The starting design was a 93-residue helical minibinder set against a MIP18 family-like domain-containing protein from Chloroflexota.

Target: MNKTTWKITETHPRLAQKVEDCLRKVMDPELGMNVIELGLIREVIIEGVQAHVTMIFTSPFCPYAPRLLAACRTQVEQTLTMPTRISVGKEVWDRTFMEEDDAADWGLY

Starting design: GLLDGFSREELEELARNMILAIAEHYAGDPEIRELYQELSEEELRELVDAIVRRFRRGGSRESPEYQEFKEAFRELYRRKLGFSPEKIERIVQ

Modelled complex:
């Protein structure tokens, strides 16, 4: 299982839900899935009055990385109404990061 | 553009992080791993600059800056590792 739990979920659980909801609007154009479904958002932290988001991509030479970075930063910044930094993580994306694999594990046994 | 709200410093940090992510993705190839561990300061600066230009001028498959970004890595692999065109294309596709 590669489901991640963001730090913001532990520190600000209601804000964590709002961040998840807004990021579900950000679509990867090549896969037709949102960045939450794909497991691309690896960490969200609030530190003082600033948020920090770490994301990855499904491929190392993703042509849409700048659009996705900008869209994710904008969504979180608007949703939390605070300055937001975005970084690229070093994790290598794998299909098991996707939501459907986690849901299948929960529901089938 | 889409990234006009990012400072130059932010774009450079994103570019360095993307280089690290690319390196990690191919770390299973020992020649590629060693290449990234031994990048000169000038080589790193050239890759960072190409990525920042890509960020500043548009991040779509159609942009010439995306193609220039890929070409910077193609040339690095060809010059430093002598990889064939076929191997390079499998990496940067």
């Amino acid at each position: 299982m590669n489901k991640t739990t963001w730090k913001i979920t532990e520190t600000h659980p209601r804000l964590a839900q709002k961040v998840e909801d807004c990021l579900r609007k950000v679509m990867d154009p090549e896969l037709g899935m949102n960045v939450i479904e794909l497991g691309l958002i690896r960490e969200v932290i609030i530190e003082g009055v600033q948020a920090h988001v770490t994301m990855i991509f499904t491929s190392p030479f993703c042509p849409y990385a700048p659009r996705l970075l900008a869209a994710c930063r904008t969504q979180v910044e608007q949703t939390l109404t605070m300055p937001t930094r975005i970084s690229v993580g070093k994790e290598v994306w794998d299909r098991t990061f996707m939501e459907e694999d986690d849901a299948a594990d929960w529901g089938l046994y | 553009g889409l990234l006009d709200g990012f400072s130059r410093e932010e774009l450079e940090e994103l570019a360095r992080n993307m280089i690290l992510a690319i390196a990690e993705h191919y770390a299973g190839d020992p020649e590629i791993r060693e290449l990234y561990q031994e990048l000169s300061e000038e080589e790193l600066r050239e890759l960072v600059d190409a990525i920042v230009r890509r960020f500043r001028r548009g991040g779509s498959r159609e942009s010439p800056e995306y193609q220039e970004f890929k070409e910077a890595f193609r040339e690095l692999y060809r010059r430093k590792l002598g990889f064939s065109p076929e191997k390079i294309e499998r990496i940067v596709q």

The binder's first helix ran along the target's S87 and V88, while its N-terminal loop and third helix met the target helix carrying P66 and R73. Binder I22, Y26, F69 and F73 gathered around the target's P60–F61 loop. All structures and binding outcomes here are computer predictions, ranked by a model's interface score rather than measured. Swaps always name binder residues, and each candidate was built on and compared with the incumbent, the best design so far.

The first candidate was F6P+H25R. F6 had rested against target A70, R73 and I86, and H25 against target P60 and V92. Predicted binding was about the same. Proline only grazed R73 and neighbouring loop contacts fell away, while arginine kept histidine's partners and added a hydrogen bond to the target's T58 backbone. Gains and losses may have cancelled.

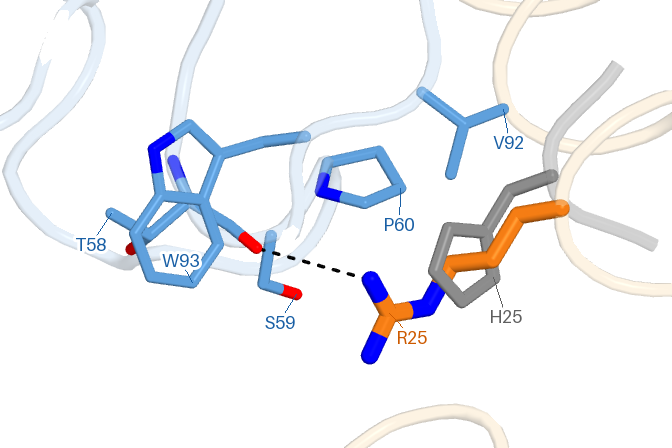
H25R beside target T58, P60 and V92, with the old side chain gray, the new one orange and target residues blue. The close-ups each come from a single predicted structure, whose polar contacts are dashed; some don't hold up in repeat predictions, and the text doesn't count them.

L3E+F69L changed a loop leucine lying on target P66 and A70 and a helix 4 ring touching target F61. The candidate ranked level with the incumbent. Neither new side chain held a steady contact, suggesting that both originals were dispensable.

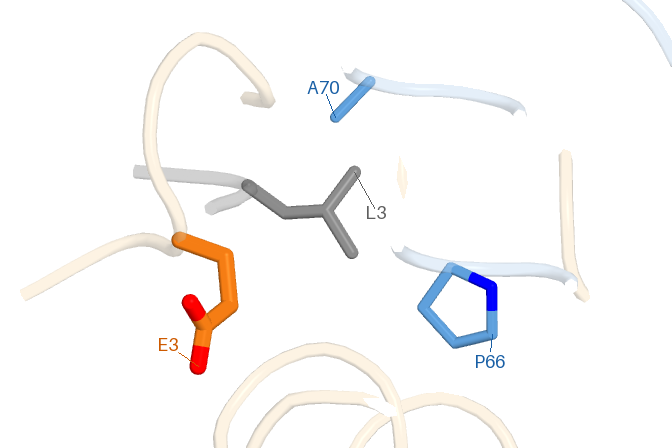
L3E near target P66 and A70.

F6Y added a hydroxyl to the ring that met target A70, R73 and I86. The score hardly distinguished the two designs. Tyrosine touched target R73 and R85 and hydrogen-bonded to the I86 backbone, but binder E10 lost its salt bridge to R73, perhaps an even trade.

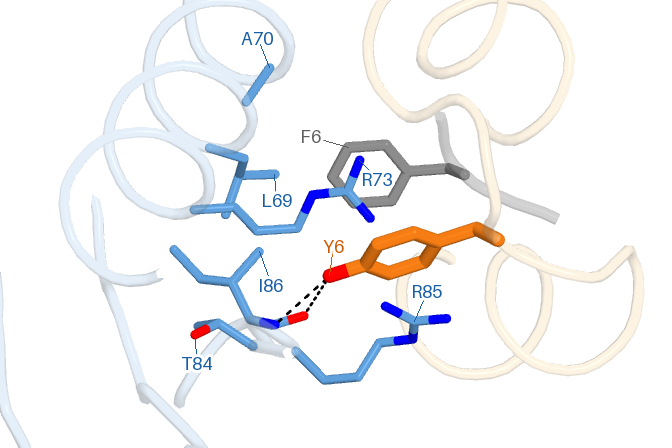
F6Y among target R73, R85 and I86.

N17E replaced a helix 1 asparagine that leaned on target V88. This candidate was predicted to bind better and became the incumbent. Glutamate reached both S87 and V88 and hydrogen-bonded to the V88 backbone. Its extra length may have suited the gap between helix and strand.

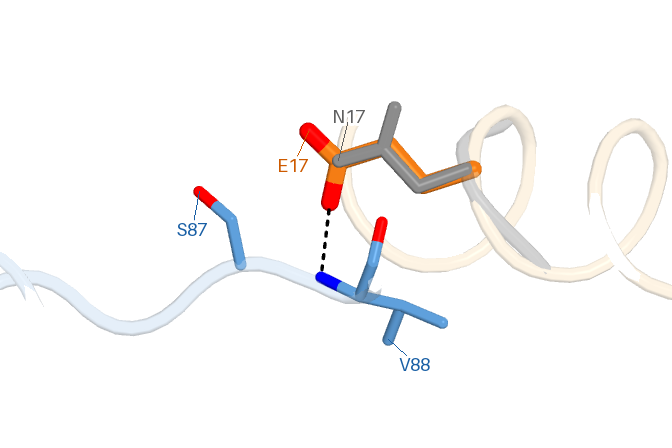
N17E beside target S87 and V88.

E24R reversed the charge of a helix 1 residue that only brushed target K90 and V92. The ranking was essentially unchanged. Arginine lay against K90, but brought like charges together, which may have offset the added contact.

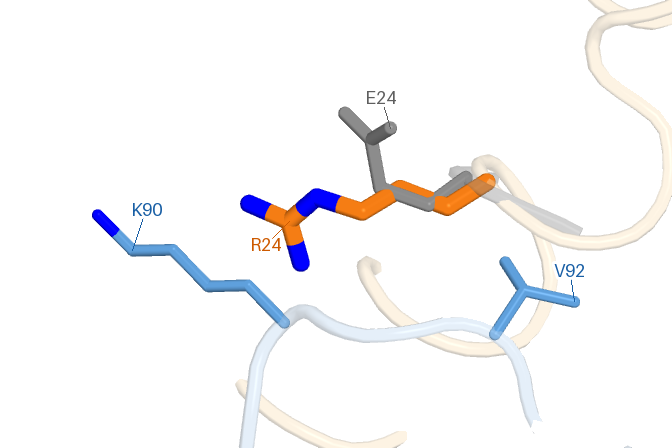
E24R near target K90 and V92.

F6W enlarged the loop ring, which now touched target R73 and I86. Predicted binding held steady. Tryptophan also covered target L69 and A70, but binder L2 and G5 lost contacts, so the extra bulk apparently brought no net benefit.

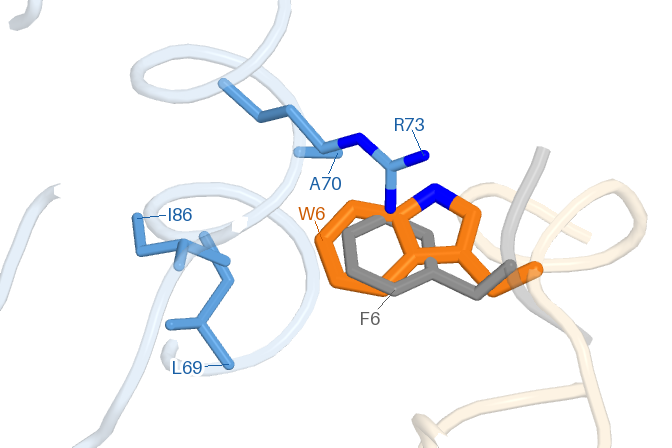
F6W among target L69, A70, R73 and I86.

E17T shortened the residue that lay on target S87 and V88 and bonded to the V88 backbone. It was inferior by the score. Threonine kept all those contacts, although binder M18 lost touch with target F57. The hydrogen bond alone therefore could not explain glutamate's advantage; its charge, its length or its greater affinity for helical positions might.

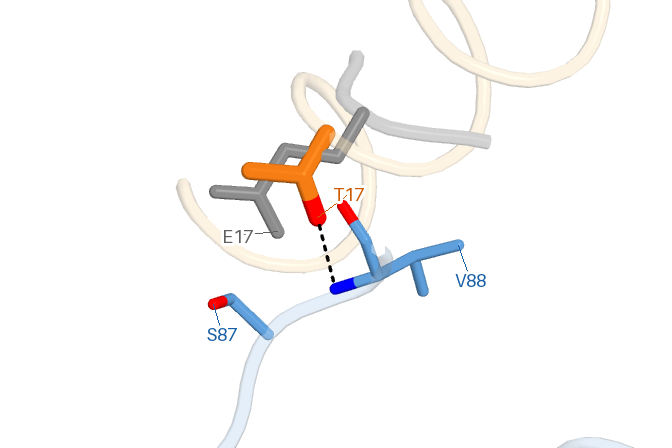
E17T beside target S87 and V88.

R54Q+F55L altered two neighbours in helix 3. R54 had hydrogen-bonded to the target's C62 backbone and touched P66, while F55 had covered target P66 and L69. The modelled interface improved, and both swaps joined E17 in the incumbent. Glutamine bonded to the P63 backbone, and both new residues stayed on P66. Smaller side chains may have fitted this proline-rich surface more comfortably, though neither swap could be credited alone.

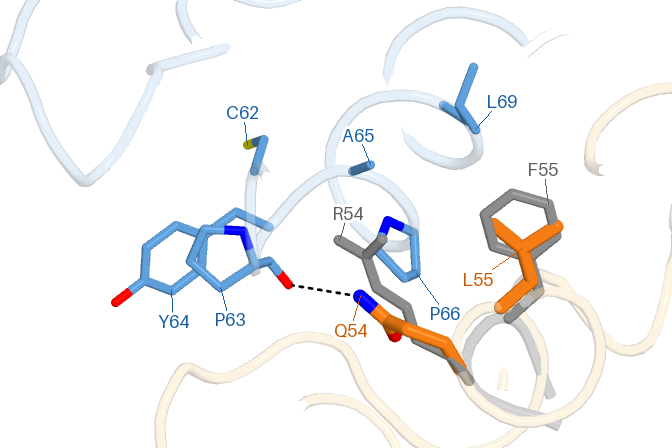
R54Q+F55L near target C62, P63, P66 and L69.

E10R+Y26F changed the salt-bridge partner of target R73 and a helix 1 tyrosine lying on target P60 and F61. The pair ranked much as the incumbent did. Arginine bonded to the target's I86 backbone but sat near the like-charged R85. Phenylalanine kept both of tyrosine's contacts, suggesting that the ring mattered more than the hydroxyl.

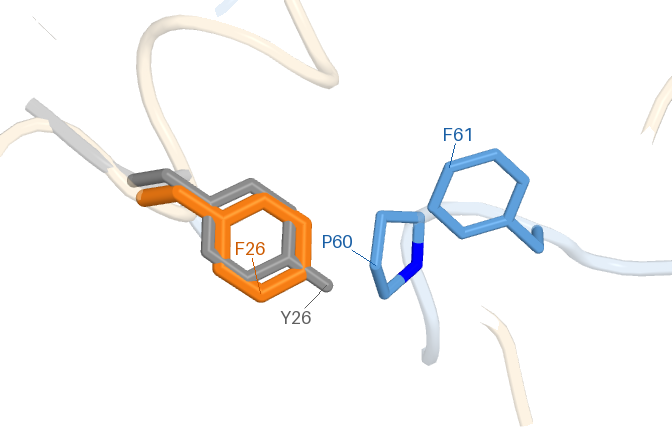
Y26F against target P60 and F61.

L20W put a large ring in place of a helix 1 leucine touching target K90. It was neither superior nor inferior by the score. Tryptophan still met only K90, so its extra surface probably had little to cover.

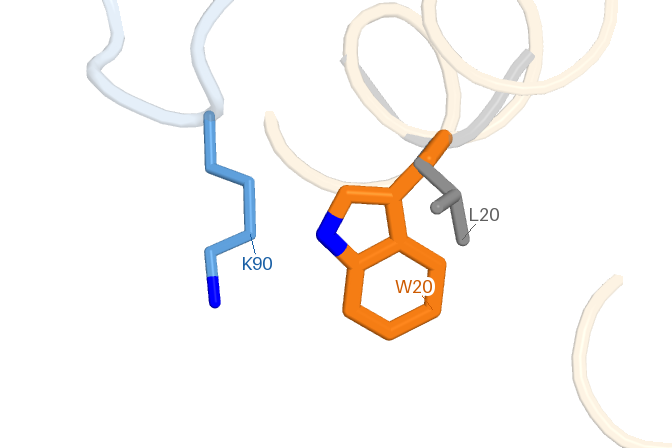
L20W beside target K90.

Q54D replaced the glutamine that bonded to the target's P63 backbone and touched P66. Predicted binding barely moved. Aspartate lost that bond and only skimmed P66, but binder S60 formed a backbone-to-backbone bond with P63, possibly compensating.

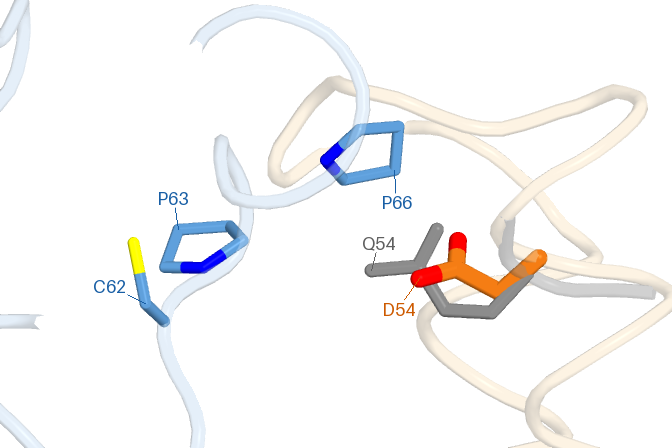
Q54D near target C62, P63 and P66.

In R61H+F73T, the old loop arginine had formed a salt bridge with target E30 and touched P63, and the helix 4 phenylalanine had pressed on target F61. The modelled interface deteriorated. Histidine hydrogen-bonded to E30 and touched P63 and Y64, threonine still reached F61, and binder Q54 lost its contacts. Giving up the charge pair, the large ring or both could have been responsible.

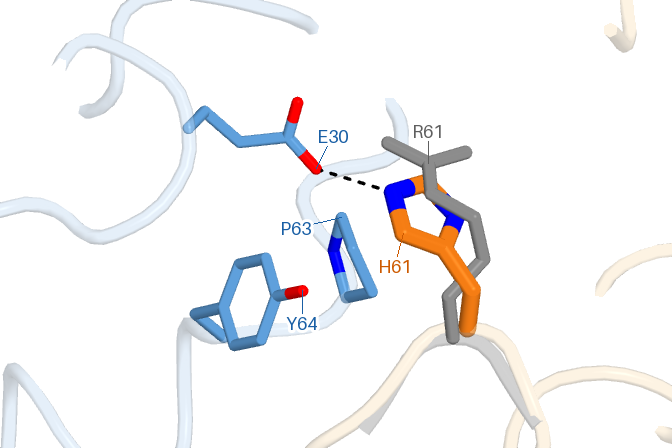
R61H beside target E30, P63 and Y64.

F6Y was then tried on the current incumbent, where the ring touched target A70, R73 and I86. Once more the ranking stayed about level. Tyrosine again bonded to the I86 backbone, and binder E10 switched its salt bridge from target R73 to R85, seemingly one arrangement exchanged for an equivalent.

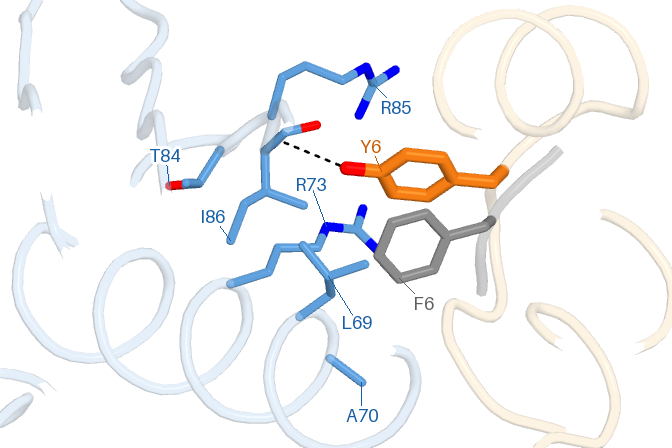
F6Y near target R73, R85 and I86.

L3I+E10D reshaped the leucine on target P66 and shortened the acid paired with target R73. The candidate was predicted to bind about as well. Isoleucine touched target A70 instead, and aspartate found no steady partner. That salt bridge probably contributed little, as exposed ones often do.

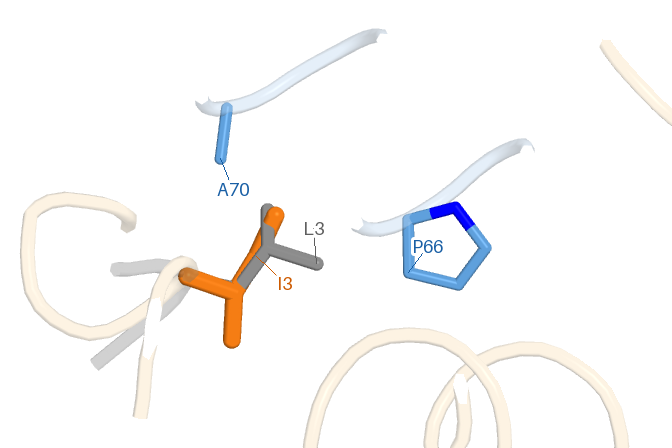
L3I near target P66 and A70.

M18I exchanged a flexible helix 1 methionine on target V88 for a branched side chain. No clear difference emerged in the score. Isoleucine kept the contact, suggesting that either hydrophobic shape would serve.

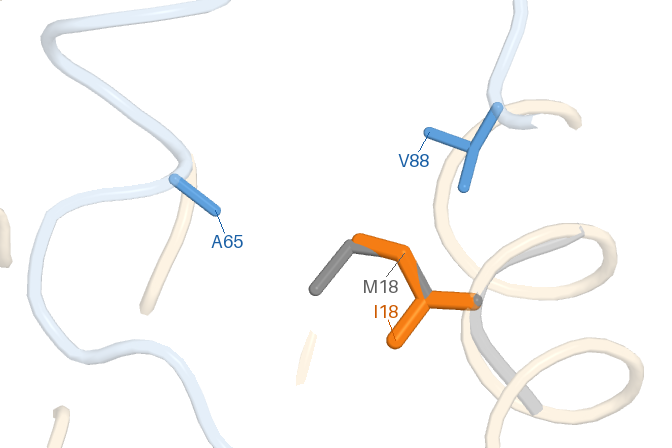
M18I near target A65 and V88.

E10L+F73D changed the acid paired with target R73 and the ring pressed against target F61. Predicted binding was far weaker. Leucine made no steady contact, aspartate scarcely reached F61, and binder L14, H25 and Y26 each lost a contact. Since other candidates had shed the E10 salt bridge harmlessly, the likelier cause was a charge placed in the hydrophobic cluster around F61, though the swaps were not separated.

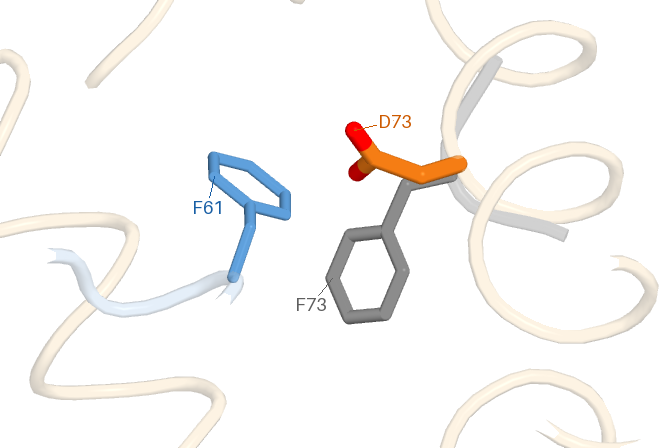
F73D beside target F61.

L2K+L55R put positive charges in place of a loop leucine that grazed target A70 and the helix 3 leucine on target P66. This candidate ranked lower. Lysine had no steady partner, while arginine still touched P66. The contacts did not settle why, but a charge may have been unwelcome on that nonpolar patch.

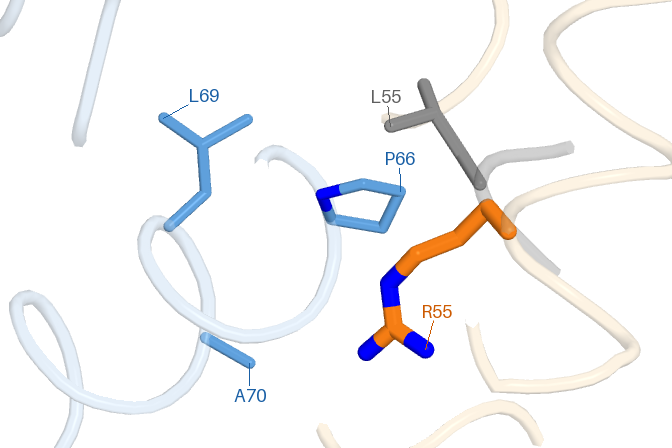
L55R near target P66, L69 and A70.

The best design overall was N17E+R54Q+F55L. It was predicted to bind better than the start, and its interface was modelled with confidence.

Final design: GLLDGFSREELEELAREMILAIAEHYAGDPEIRELYQELSEEELRELVDAIVRQLRRGGSRESPEYQEFKEAFRELYRRKLGFSPEKIERIVQ

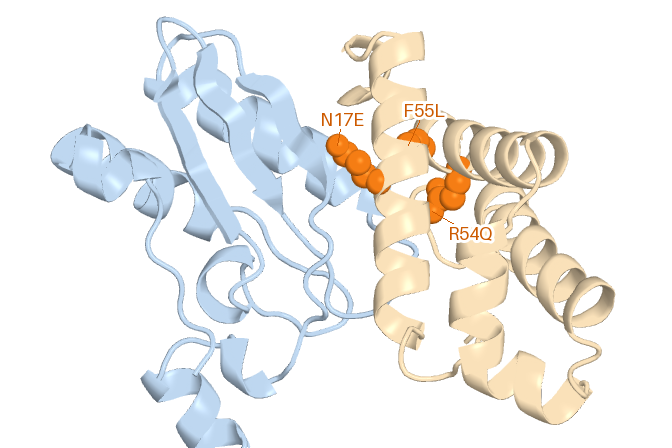
The final complex, with the target pale blue, the binder pale orange and side chains that differ from the start as orange spheres.

For this target, the predictions favored a hydrophobic cradle around its P60 and F61, supplied by binder I22, Y26, Y66, F69 and F73. Both candidates that replaced binder F73 with a polar residue ranked lower, although each carried a second swap. Along the target's S87–V88 strand, glutamate at binder position 17 was preferred to asparagine or threonine, with methionine or isoleucine at 18. Over target P63 and P66, the favored pairing was glutamine at 54, or equally aspartate, with leucine at 55. Binder R61, paired with target E30, seemed worth keeping, though its role was never isolated.

Binder positions 3, 6, 10, 20 and 24 tolerated change, and larger rings at 6 or 20 brought no predicted gain. The changes that the predictions suggested avoiding were threonine at 17 and, less certainly, arginine at 55 and a polar or especially an acidic side chain at 73.